Side-chain swaps in a minibinder against a thioredoxin domain-containing protein

The target was a thioredoxin domain-containing protein from Lachnospiraceae.

Target sequence: MKKKVWFGIIAAAMLMACAGCSKKAKSEVVPNDLFANLKTVDFEGNEVTADIFKENDLTVINTWATWCGPCVGEMPELQEVSNELEKEGTKVAIKGLVIEDGDKGIQAGLSEDERKNVQEVLDATKATYQQLLVSEDLTASALSKQAGFPTTYFVDGNGKLVGDPLTGSQDKAGWQKIIEKRLEEVKSEK

Starting binder sequence: GEEERKELYRKEFEEAMDKFYKRFIEENKKNLTEEKLKKIEEFLERQKKRSERGLKKGRKPYLKLN

Predicted structure:
């Protein structure tokens, strides 16, 4: 991997470069309690609080935007994984967090036009898992500084993050392996 | 550079949408009407426009890590 690594980190490491940020996550960027005080609404208008985390051993929060091709492209497979988890009775929930950022970054809620775009994507992907909206509190949080889309957060039943956020999209097999591993981590903490 | 990042962004977008289209065709192959094809193609065209507007505003989708 590294020659100290280093080399094998490719020319693409230089393209990924953020010099000084060769690793994808730094603890100072994403606090463990990012979602511990969640208070928002979902796309259907229901109030949502951190109490939703208590319903499962693990909640997968997948951030996405309508302009994000890789986000949209993985949503049908996320839906398949969600269906399988439900069918098997596995205590894991998948939820979307749709972020239609403006010119200055993350914003709370969605405009009427943004809602139409989100609805069109949900229809096209057949995604039916719950979609959370950004609250005002989240616009000032570490969520506003995530490196890009999609970024997925894993939350335990107490509202604490489980492991580092996952950057980038995955195929179905990848999601299955990642969720299995994070669920194992939650259960090993008791 | 920036032009290389834009090129990679477009490549990732195109790959994601190509997979999406192929999935649609496979799922609908037994009753694929001209109307369904027109709707998916219009959707993909709108997705391309959304993606290009984001790119002009300096948005960066995250590169896929596989």
């Amino acid at each position: 991997m590294k020659k100290k690594v280093w080399f094998g980190i490719i020319a693409a490491a230089m393209l990924m470069a953020c010099a000084g940020c060769s690793k994808k996550a730094k603890s100072e960027v994403v606090p463990n309690d990012l979602f511990a005080n969640l208070k928002t609404v979902d796309f259907e208008g229901n109030e949502v609080t951190a109490d939703i985390f208590k319903e499962n051993d693990l909640t997968v929060i997948n951030t996405w935007a309508t302009w994000c091709g890789p986000c949209v492209g993985e949503m049908p497979e996320l839906q398949e994984v969600s269906n399988e988890l439900e069918k098997e009775g596995t205590k894991v929930a998948i939820k979307g967090l749709v972020i239609e950022d403006g010119d200055k970054g993350i914003q709370a809620g969605l405009s009427e036009d943004e809602r139409k775009n989100v609805q069109e994507v949900l229809d096209a992907t057949k995604a039916t898992y719950q979609q959370l909206l950004v609250s005002e509190d989240l616009t000032a949080s570490a969520l506003s500084k995530q490196a890009g889309f999609p970024t997925t957060y894993f939350v335990d039943g107490n509202g604490k993050l489980v492991g580092d956020p996952l950057t980038g999209s995955q195929d179905k097999a990848g999601w299955q392996k990642i969720i299995e591993k994070r669920l194992e981590e939650v259960k090993s903490e008791k | 550079g920036e032009e290389e990042r834009k090129e990679l962004y477009r490549k990732e977008f195109e790959e994601a949408m190509d997979k999406f289209y192929k999935r649609f065709i496979e799922e609908n192959k037994k009753n694929l009407t001209e109307e369904k094809l027109k709707k998916i193609e219009e959707f993909l065209e709108r997705q391309k426009k959304r993606s290009e507007r984001g790119l002009k505003k300096g948005r960066k989708p995250y590169l896929k890590l596989n």

All structures and binding changes described here were predicted by a computational model rather than observed in experiments.

The first variant swapped Arg46 to Phe in the binder's second helix and Leu65 to Val in its C-terminal loop, and predicted binding was weaker. Arg46 had formed a salt bridge with the target's Glu120, which an uncharged ring could not replace, and the Phe lay against target Asn117 instead. The shorter Val65 only grazed target Thr167, where Leu had rested. Either loss could have mattered, and the starting design remained the running best.

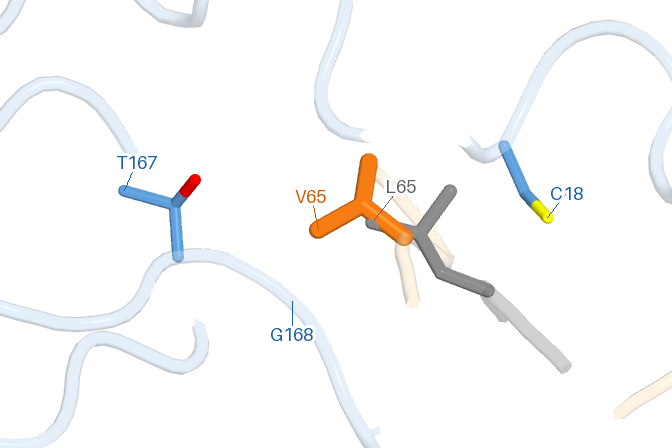
Leu65 to Val near target Cys18, Thr167 and Gly168, with the old side chain in gray, the new one in orange and target residues in blue. These views use one predicted model apiece and draw its polar contacts as dashes; the text goes by what most predictions agree on, which may be fewer bonds.

With Arg59 to Lys and Tyr62 to Asp, both in the binder's loop, the modelled interface deteriorated. Lys59 preserved the packing on target Trp67 and the hydrogen bond to the backbone of target Asp101. Tyr62, however, had lain along the target's Ala147, Gly148 and Phe149, pairing backbones with Phe149, and Asp made no lasting contact there. The binder also shifted. Placing a small charged group against this nonpolar stretch seemed the likelier cause.

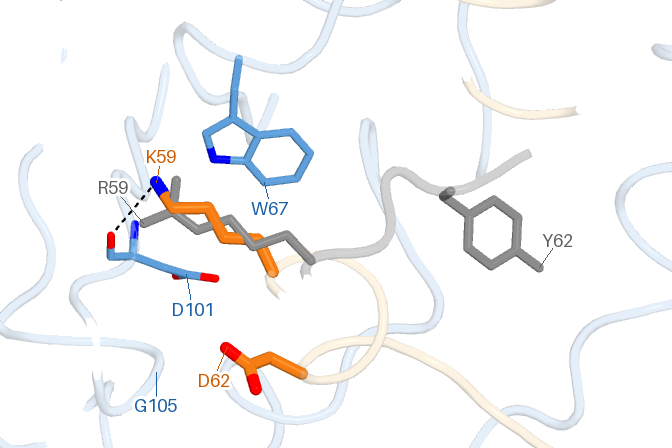
Tyr62 to Asp and Arg59 to Lys, with the old binder laid onto the new pose and target Trp67, Asp101 and Gly105 drawn.

Swapping Phe43 to Met in the second helix and Pro61 to Lys in the loop made the modelled interaction much weaker. Phe43 had covered Glu120, Val121 and Ala124 on a target helix, and Met no longer reached Val121. Lys61 gave up the proline's contact with target Trp67 for a salt bridge to target Asp101 and contact with target Phe149. The binder moved, and its Arg50 also came off Trp67. New charge pairing apparently did not make up for the lost nonpolar packing.

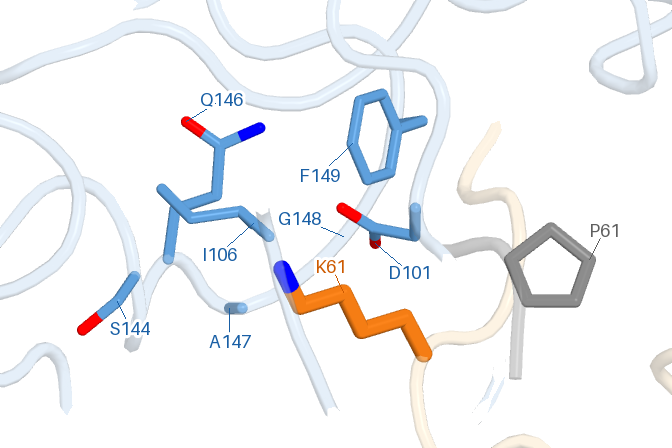
Pro61 to Lys among target residues including Asp101, Ile106 and Phe149, with the old binder laid onto the new pose.

The next variant carried Glu4 to Val and Phe13 to Met in the first helix, and its predicted binding was weaker. Position 4 had no stable contact with the target in either form. Phe13 had rested on target Gly69, which Met only brushed, and the binder's Ala16 and Met17 lost their contacts with target Gly69 and Val72, respectively. Glycine leaves the backbone exposed, and a flat ring may have covered it better than a flexible chain.

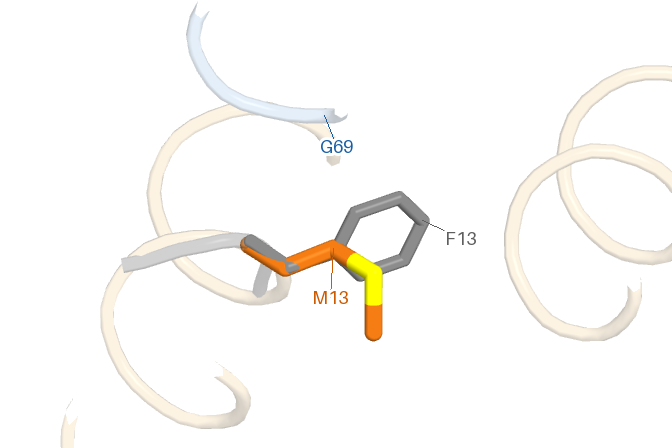
Phe13 to Met beside target Gly69, with the old binder superposed on the new pose.

When Phe13 to Thr was combined with Arg50 to Phe in the second helix, the modelled interface deteriorated sharply. The small Thr13 hardly reached target Gly69 and Pro70. Phe50 still lay against the target's Trp67 and Asn117, but could supply neither the arginine's hydrogen bond to Asn117 nor its salt bridge to target Glu120. This suggested that bulk alone was insufficient at position 50, although the missing ring at 13 may have shared the blame.

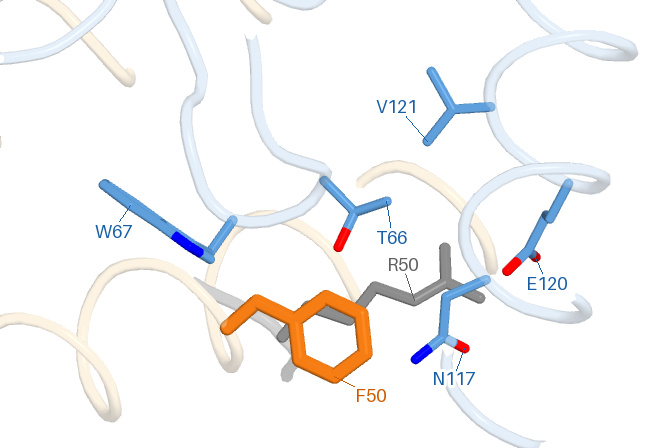
Arg50 to Phe with target Thr66, Trp67, Asn117, Glu120 and Val121.

The loop swaps Pro61 to Ala and Lys64 to Asn made the modelled interaction stronger. Ala61 sat against target Pro70, whereas the proline had touched target Trp67. Lys64 had lacked a lasting partner, but Asn64 settled against the target's Gly168 and Gln170 and paired backbones with its Ser169. The binder's Lys60 also gained a main-chain hydrogen bond with target Phe149, though its Lys57 stopped packing against target Asp103. Removing the rigid proline may have let the loop lie closer along the target, but neither swap was tested alone. Both were carried forward in the new running best.

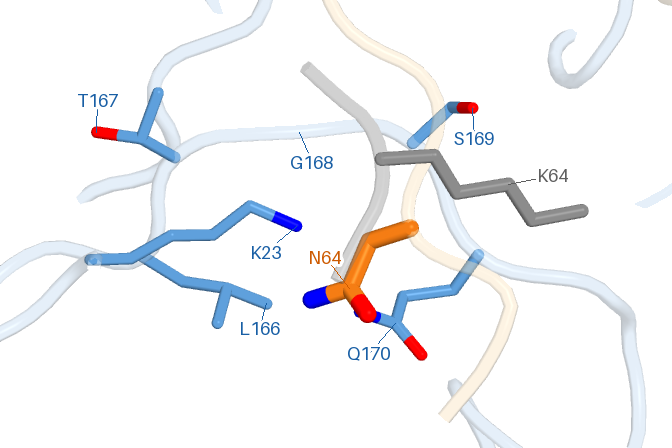
Lys64 to Asn near target residues including Gly168, Ser169 and Gln170, with the old binder laid onto the new pose.

On that background, Ala16 to Leu in the first helix and Tyr62 to Trp in the loop gave much weaker predicted binding. Leu16 touched target Pro70, as Ala had. Tyr62 had fitted against the target's Gly168-adjacent Thr167 and its Gly148, with backbone hydrogen bonds to target Phe149 and Ser169, and Trp kept only the bond to Phe149. The binder shifted, drawing its Met17 away from target Gly69 and Val72. Both swaps added bulk, so either may have been too large for a closely fitting surface.

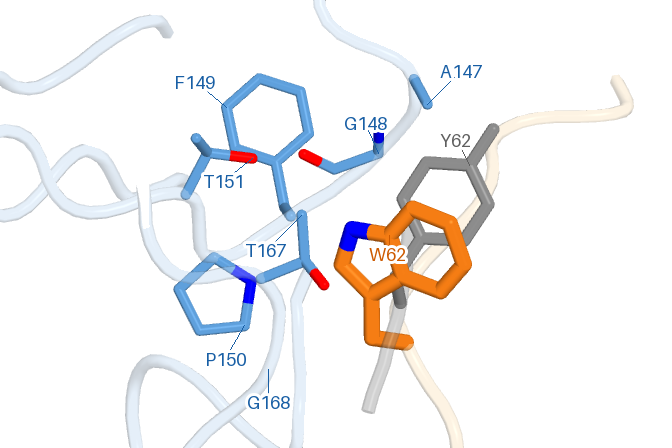
Tyr62 to Trp among target residues including Gly148, Phe149, Pro150 and Thr167.

Phe20 to Gln in the first helix came with Lys60 to Leu in the loop, and the modelled interface deteriorated badly. Phe20 had occupied a largely nonpolar patch formed by the target's Pro76, Ala124 and Thr125, which the polar Gln merely skimmed. Leu60 lost the main-chain hydrogen bond with target Phe149. Since leucine has the same backbone groups as lysine, that loss probably reflected the accompanying movement of the binder.

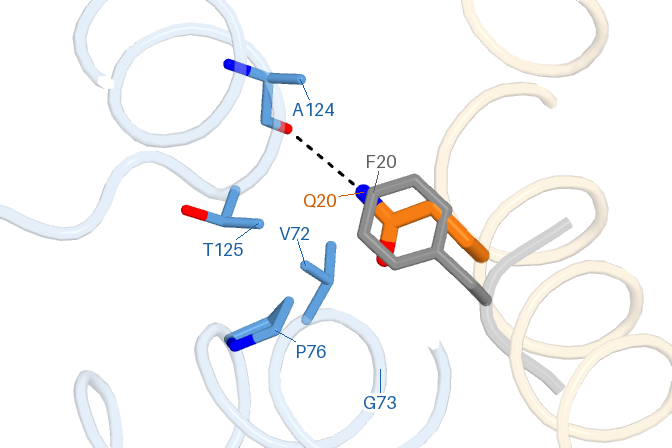
Phe20 to Gln with target Val72, Gly73, Pro76, Ala124 and Thr125.

With Gly54 to Ala in the second helix and Lys60 to Arg in the loop, the modelled interface improved. The new methyl group at 54 reached target Trp67, where glycine had made no stable contact, and alanine also generally favors a helix. Arg60 kept the backbone pairing with target Phe149. Elsewhere, binder Leu65 gained contact with target Thr167, while binder Arg50 and Asn64 lost some packing. Ala54 offered the more visible explanation, though a contribution from Arg60 could not be excluded. This variant became the running best.

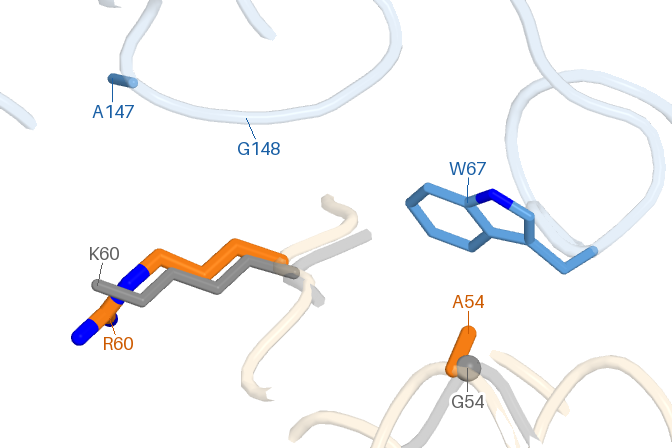
Lys60 to Arg and Gly54 to Ala with target Trp67, Ala147 and Gly148.

The following variant swapped Phe20 to Leu and, in the second helix, Ser51 to Met, and the modelled interaction got far weaker. Phe20 had spanned from Val72 and Pro76 on one target helix to Ala124 and Thr125 on another. Leu held only the Val72 side, which suggested that being hydrophobic was not enough without the ring's reach. Position 51 scarcely met target Trp67 before or after. The binder shifted, and its Arg60 and Tyr62 lost their backbone bonds to target Phe149 and Ser169, respectively.

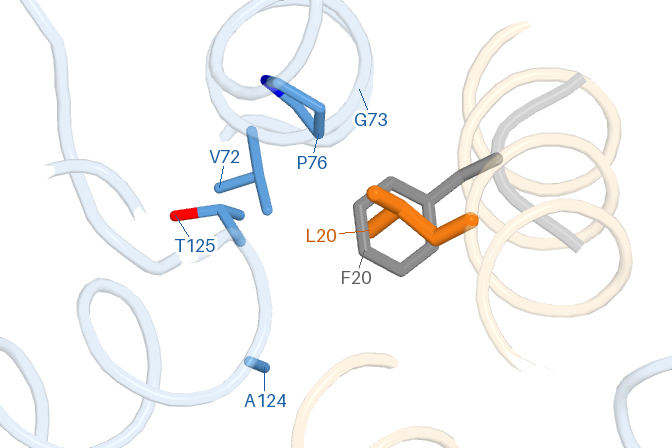
Phe20 to Leu beside target Val72, Gly73, Pro76, Ala124 and Thr125.

Phe20 to Met together with Ala54 to Val also left predicted binding much weaker. Met20 touched the target's Val72 and Gly73 but let go of its Pro76, Ala124 and Thr125. Val54 still met target Trp67, although the binder moved and its Arg59 came away from that ring. The uncovered patch at position 20 was a plausible cause, and the branched valine, less suited to a helix than alanine, may have added to it.

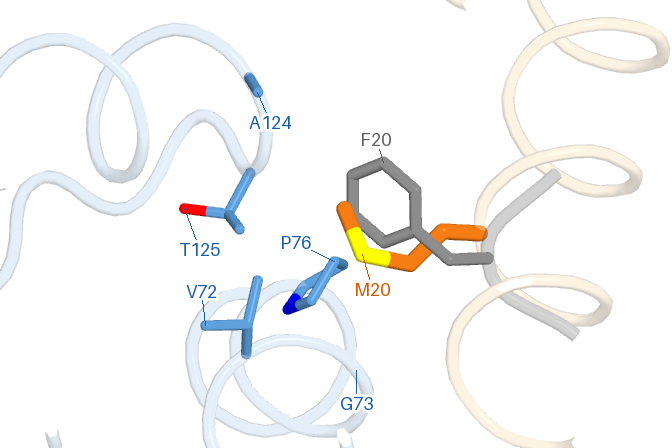
Phe20 to Met with target Val72, Gly73, Pro76, Ala124 and Thr125.

After Leu8 to Glu in the first helix and Asn64 to Pro in the loop, the modelled interface deteriorated. Leu8 had leaned on target Cys21, and the charged Glu found no regular partner. Asn64 had hydrogen bonded to the target's Ser169 backbone and to its Gln170, and Pro did neither. Proline lacks a backbone NH and restricts the chain, which might explain why the binder shifted and its Arg60 and Ala61 lost their contacts too.

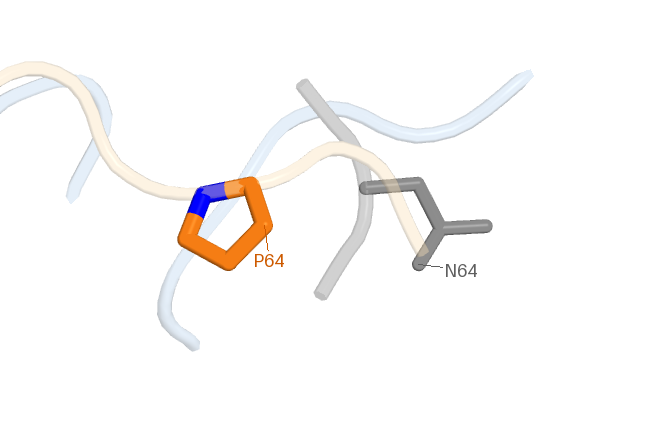
Asn64 to Pro, with the old binder laid onto the new pose and no target residue within drawing range.

Swapping Lys57 to Arg late in the second helix and Arg59 to His in the loop weakened the modelled interaction. Arg57 kept the salt bridge to target Asp103 and added packing against it. His59 stayed on the target's Trp67 and hydrogen bonded to its Asp101, but lost the arginine's salt bridge to Asp101 and its bond to the backbone of target Gly102. The binder again moved. A shorter, mostly neutral histidine probably suited this acidic target loop less well.

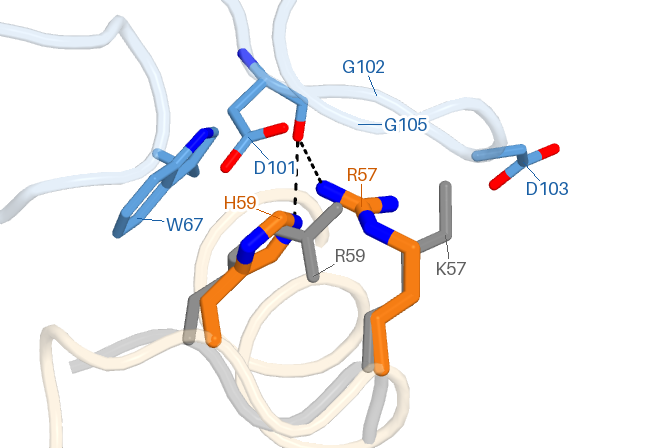
Arg59 to His and Lys57 to Arg with target Trp67, Asp101, Gly102, Asp103 and Gly105.

For the neighboring loop swaps Leu63 to Gln and Asn64 to Leu, predicted binding was weaker. Leu63 had rested against the nonpolar ring of target Pro70, which Gln only brushed. Leu64 retained the backbone pairing with target Ser169 and lay against target Gly168 and Gln170, but the hydrogen bond to Gln170 was gone. The loop seemed to prefer a nonpolar side chain at 63 and a polar one at 64, though the effects could not be separated.

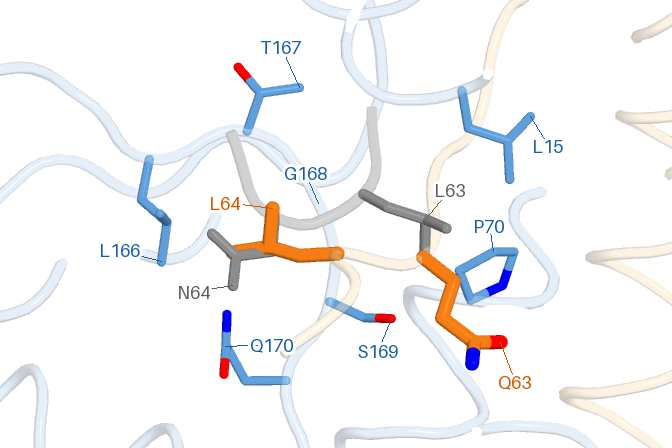
Asn64 to Leu and Leu63 to Gln among target residues including Pro70, Gly168, Ser169 and Gln170.

Phe20 to Trp with Ala61 to Met made the modelled interface deteriorate markedly. Trp20 reached the target's Gly73, Pro76 and Ala124 but lost its Val72 and Thr125, so the larger ring did not reproduce the fit of Phe. Met61 kept target Pro70 and added target Trp67 and Cys68. The contacts alone did not explain so large a change, although crowding at either position was possible.

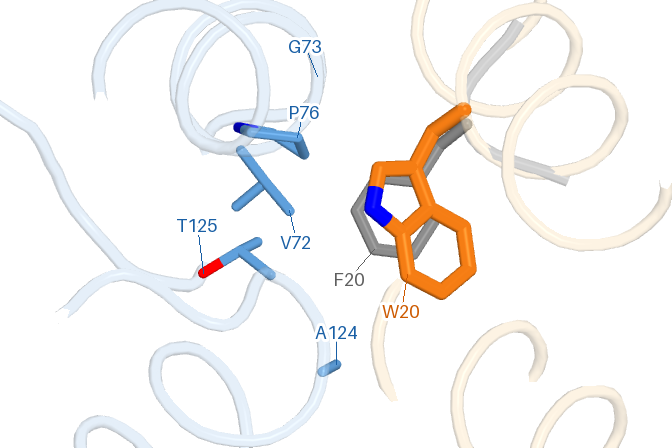
Phe20 to Trp near target Val72, Gly73, Pro76, Ala124 and Thr125, with the old binder superposed on the new pose.

When Phe20 to Gln was paired with Arg59 to Phe, predicted binding was far weaker. Gln20 made only glancing contact with target Val72 and Thr125. Phe59 remained on the target's Trp67 but lost the salt bridge to its Asp101 and the hydrogen bond to its Gly102, and the binder shifted. Each swap appeared mismatched, one putting a polar group on a nonpolar patch and the other an uncharged ring beside an acidic loop.

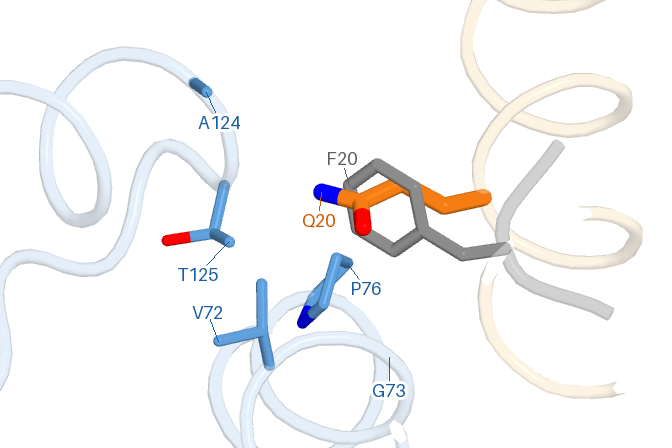
Phe20 to Gln beside target Val72, Gly73, Pro76, Ala124 and Thr125.

The best design overall carried Gly54 to Ala, Lys60 to Arg, Pro61 to Ala and Lys64 to Asn. Its predicted binding was much stronger than that of the starting design, and its interface was modelled with confidence.

Final binder sequence: GEEERKELYRKEFEEAMDKFYKRFIEENKKNLTEEKLKKIEEFLERQKKRSERALKKGRRAYLNLN

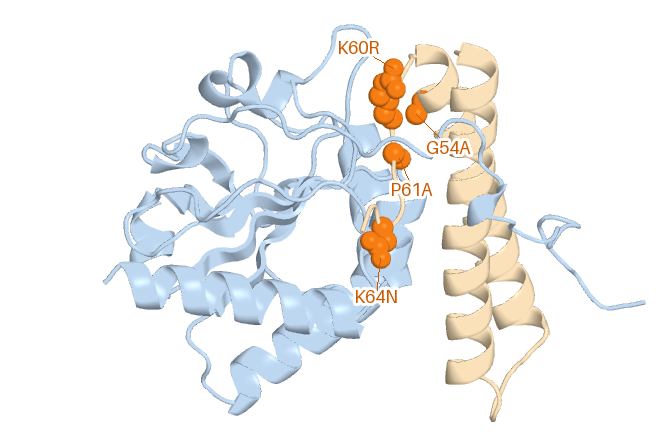
The whole final complex, with the target in pale blue, the binder in pale orange and side chains that differ from the start as orange spheres.

Because the swaps came in pairs, the preferences at single positions remained inferences. The predictions most consistently favored Phe at binder position 20, bridging the target's Val72, Pro76, Ala124 and Thr125, since every variant with Gln, Leu, Met or Trp there fared much worse. Around it they favored Phe13 over target Gly69 and Phe43 against target Val121 and Ala124. The acidic parts of the target were best met by arginines, with binder Arg46 and Arg50 at target Glu120 and binder Arg59 at target Asp101. Arg50, Arg59 and the small Ala54 also packed around target Trp67.

In the binder's loop, the predictions favored a backbone able to pair with target Phe149 and Ser169, carrying Arg60, a small Ala61, Tyr62, a nonpolar Leu63 and a hydrogen-bonding Asn64. They argued against replacing the interface phenylalanines, removing the positive charges facing the target's acids, placing long side chains at 61, putting Asp or Trp at 62, or introducing proline where the loop's backbone bonded to the target.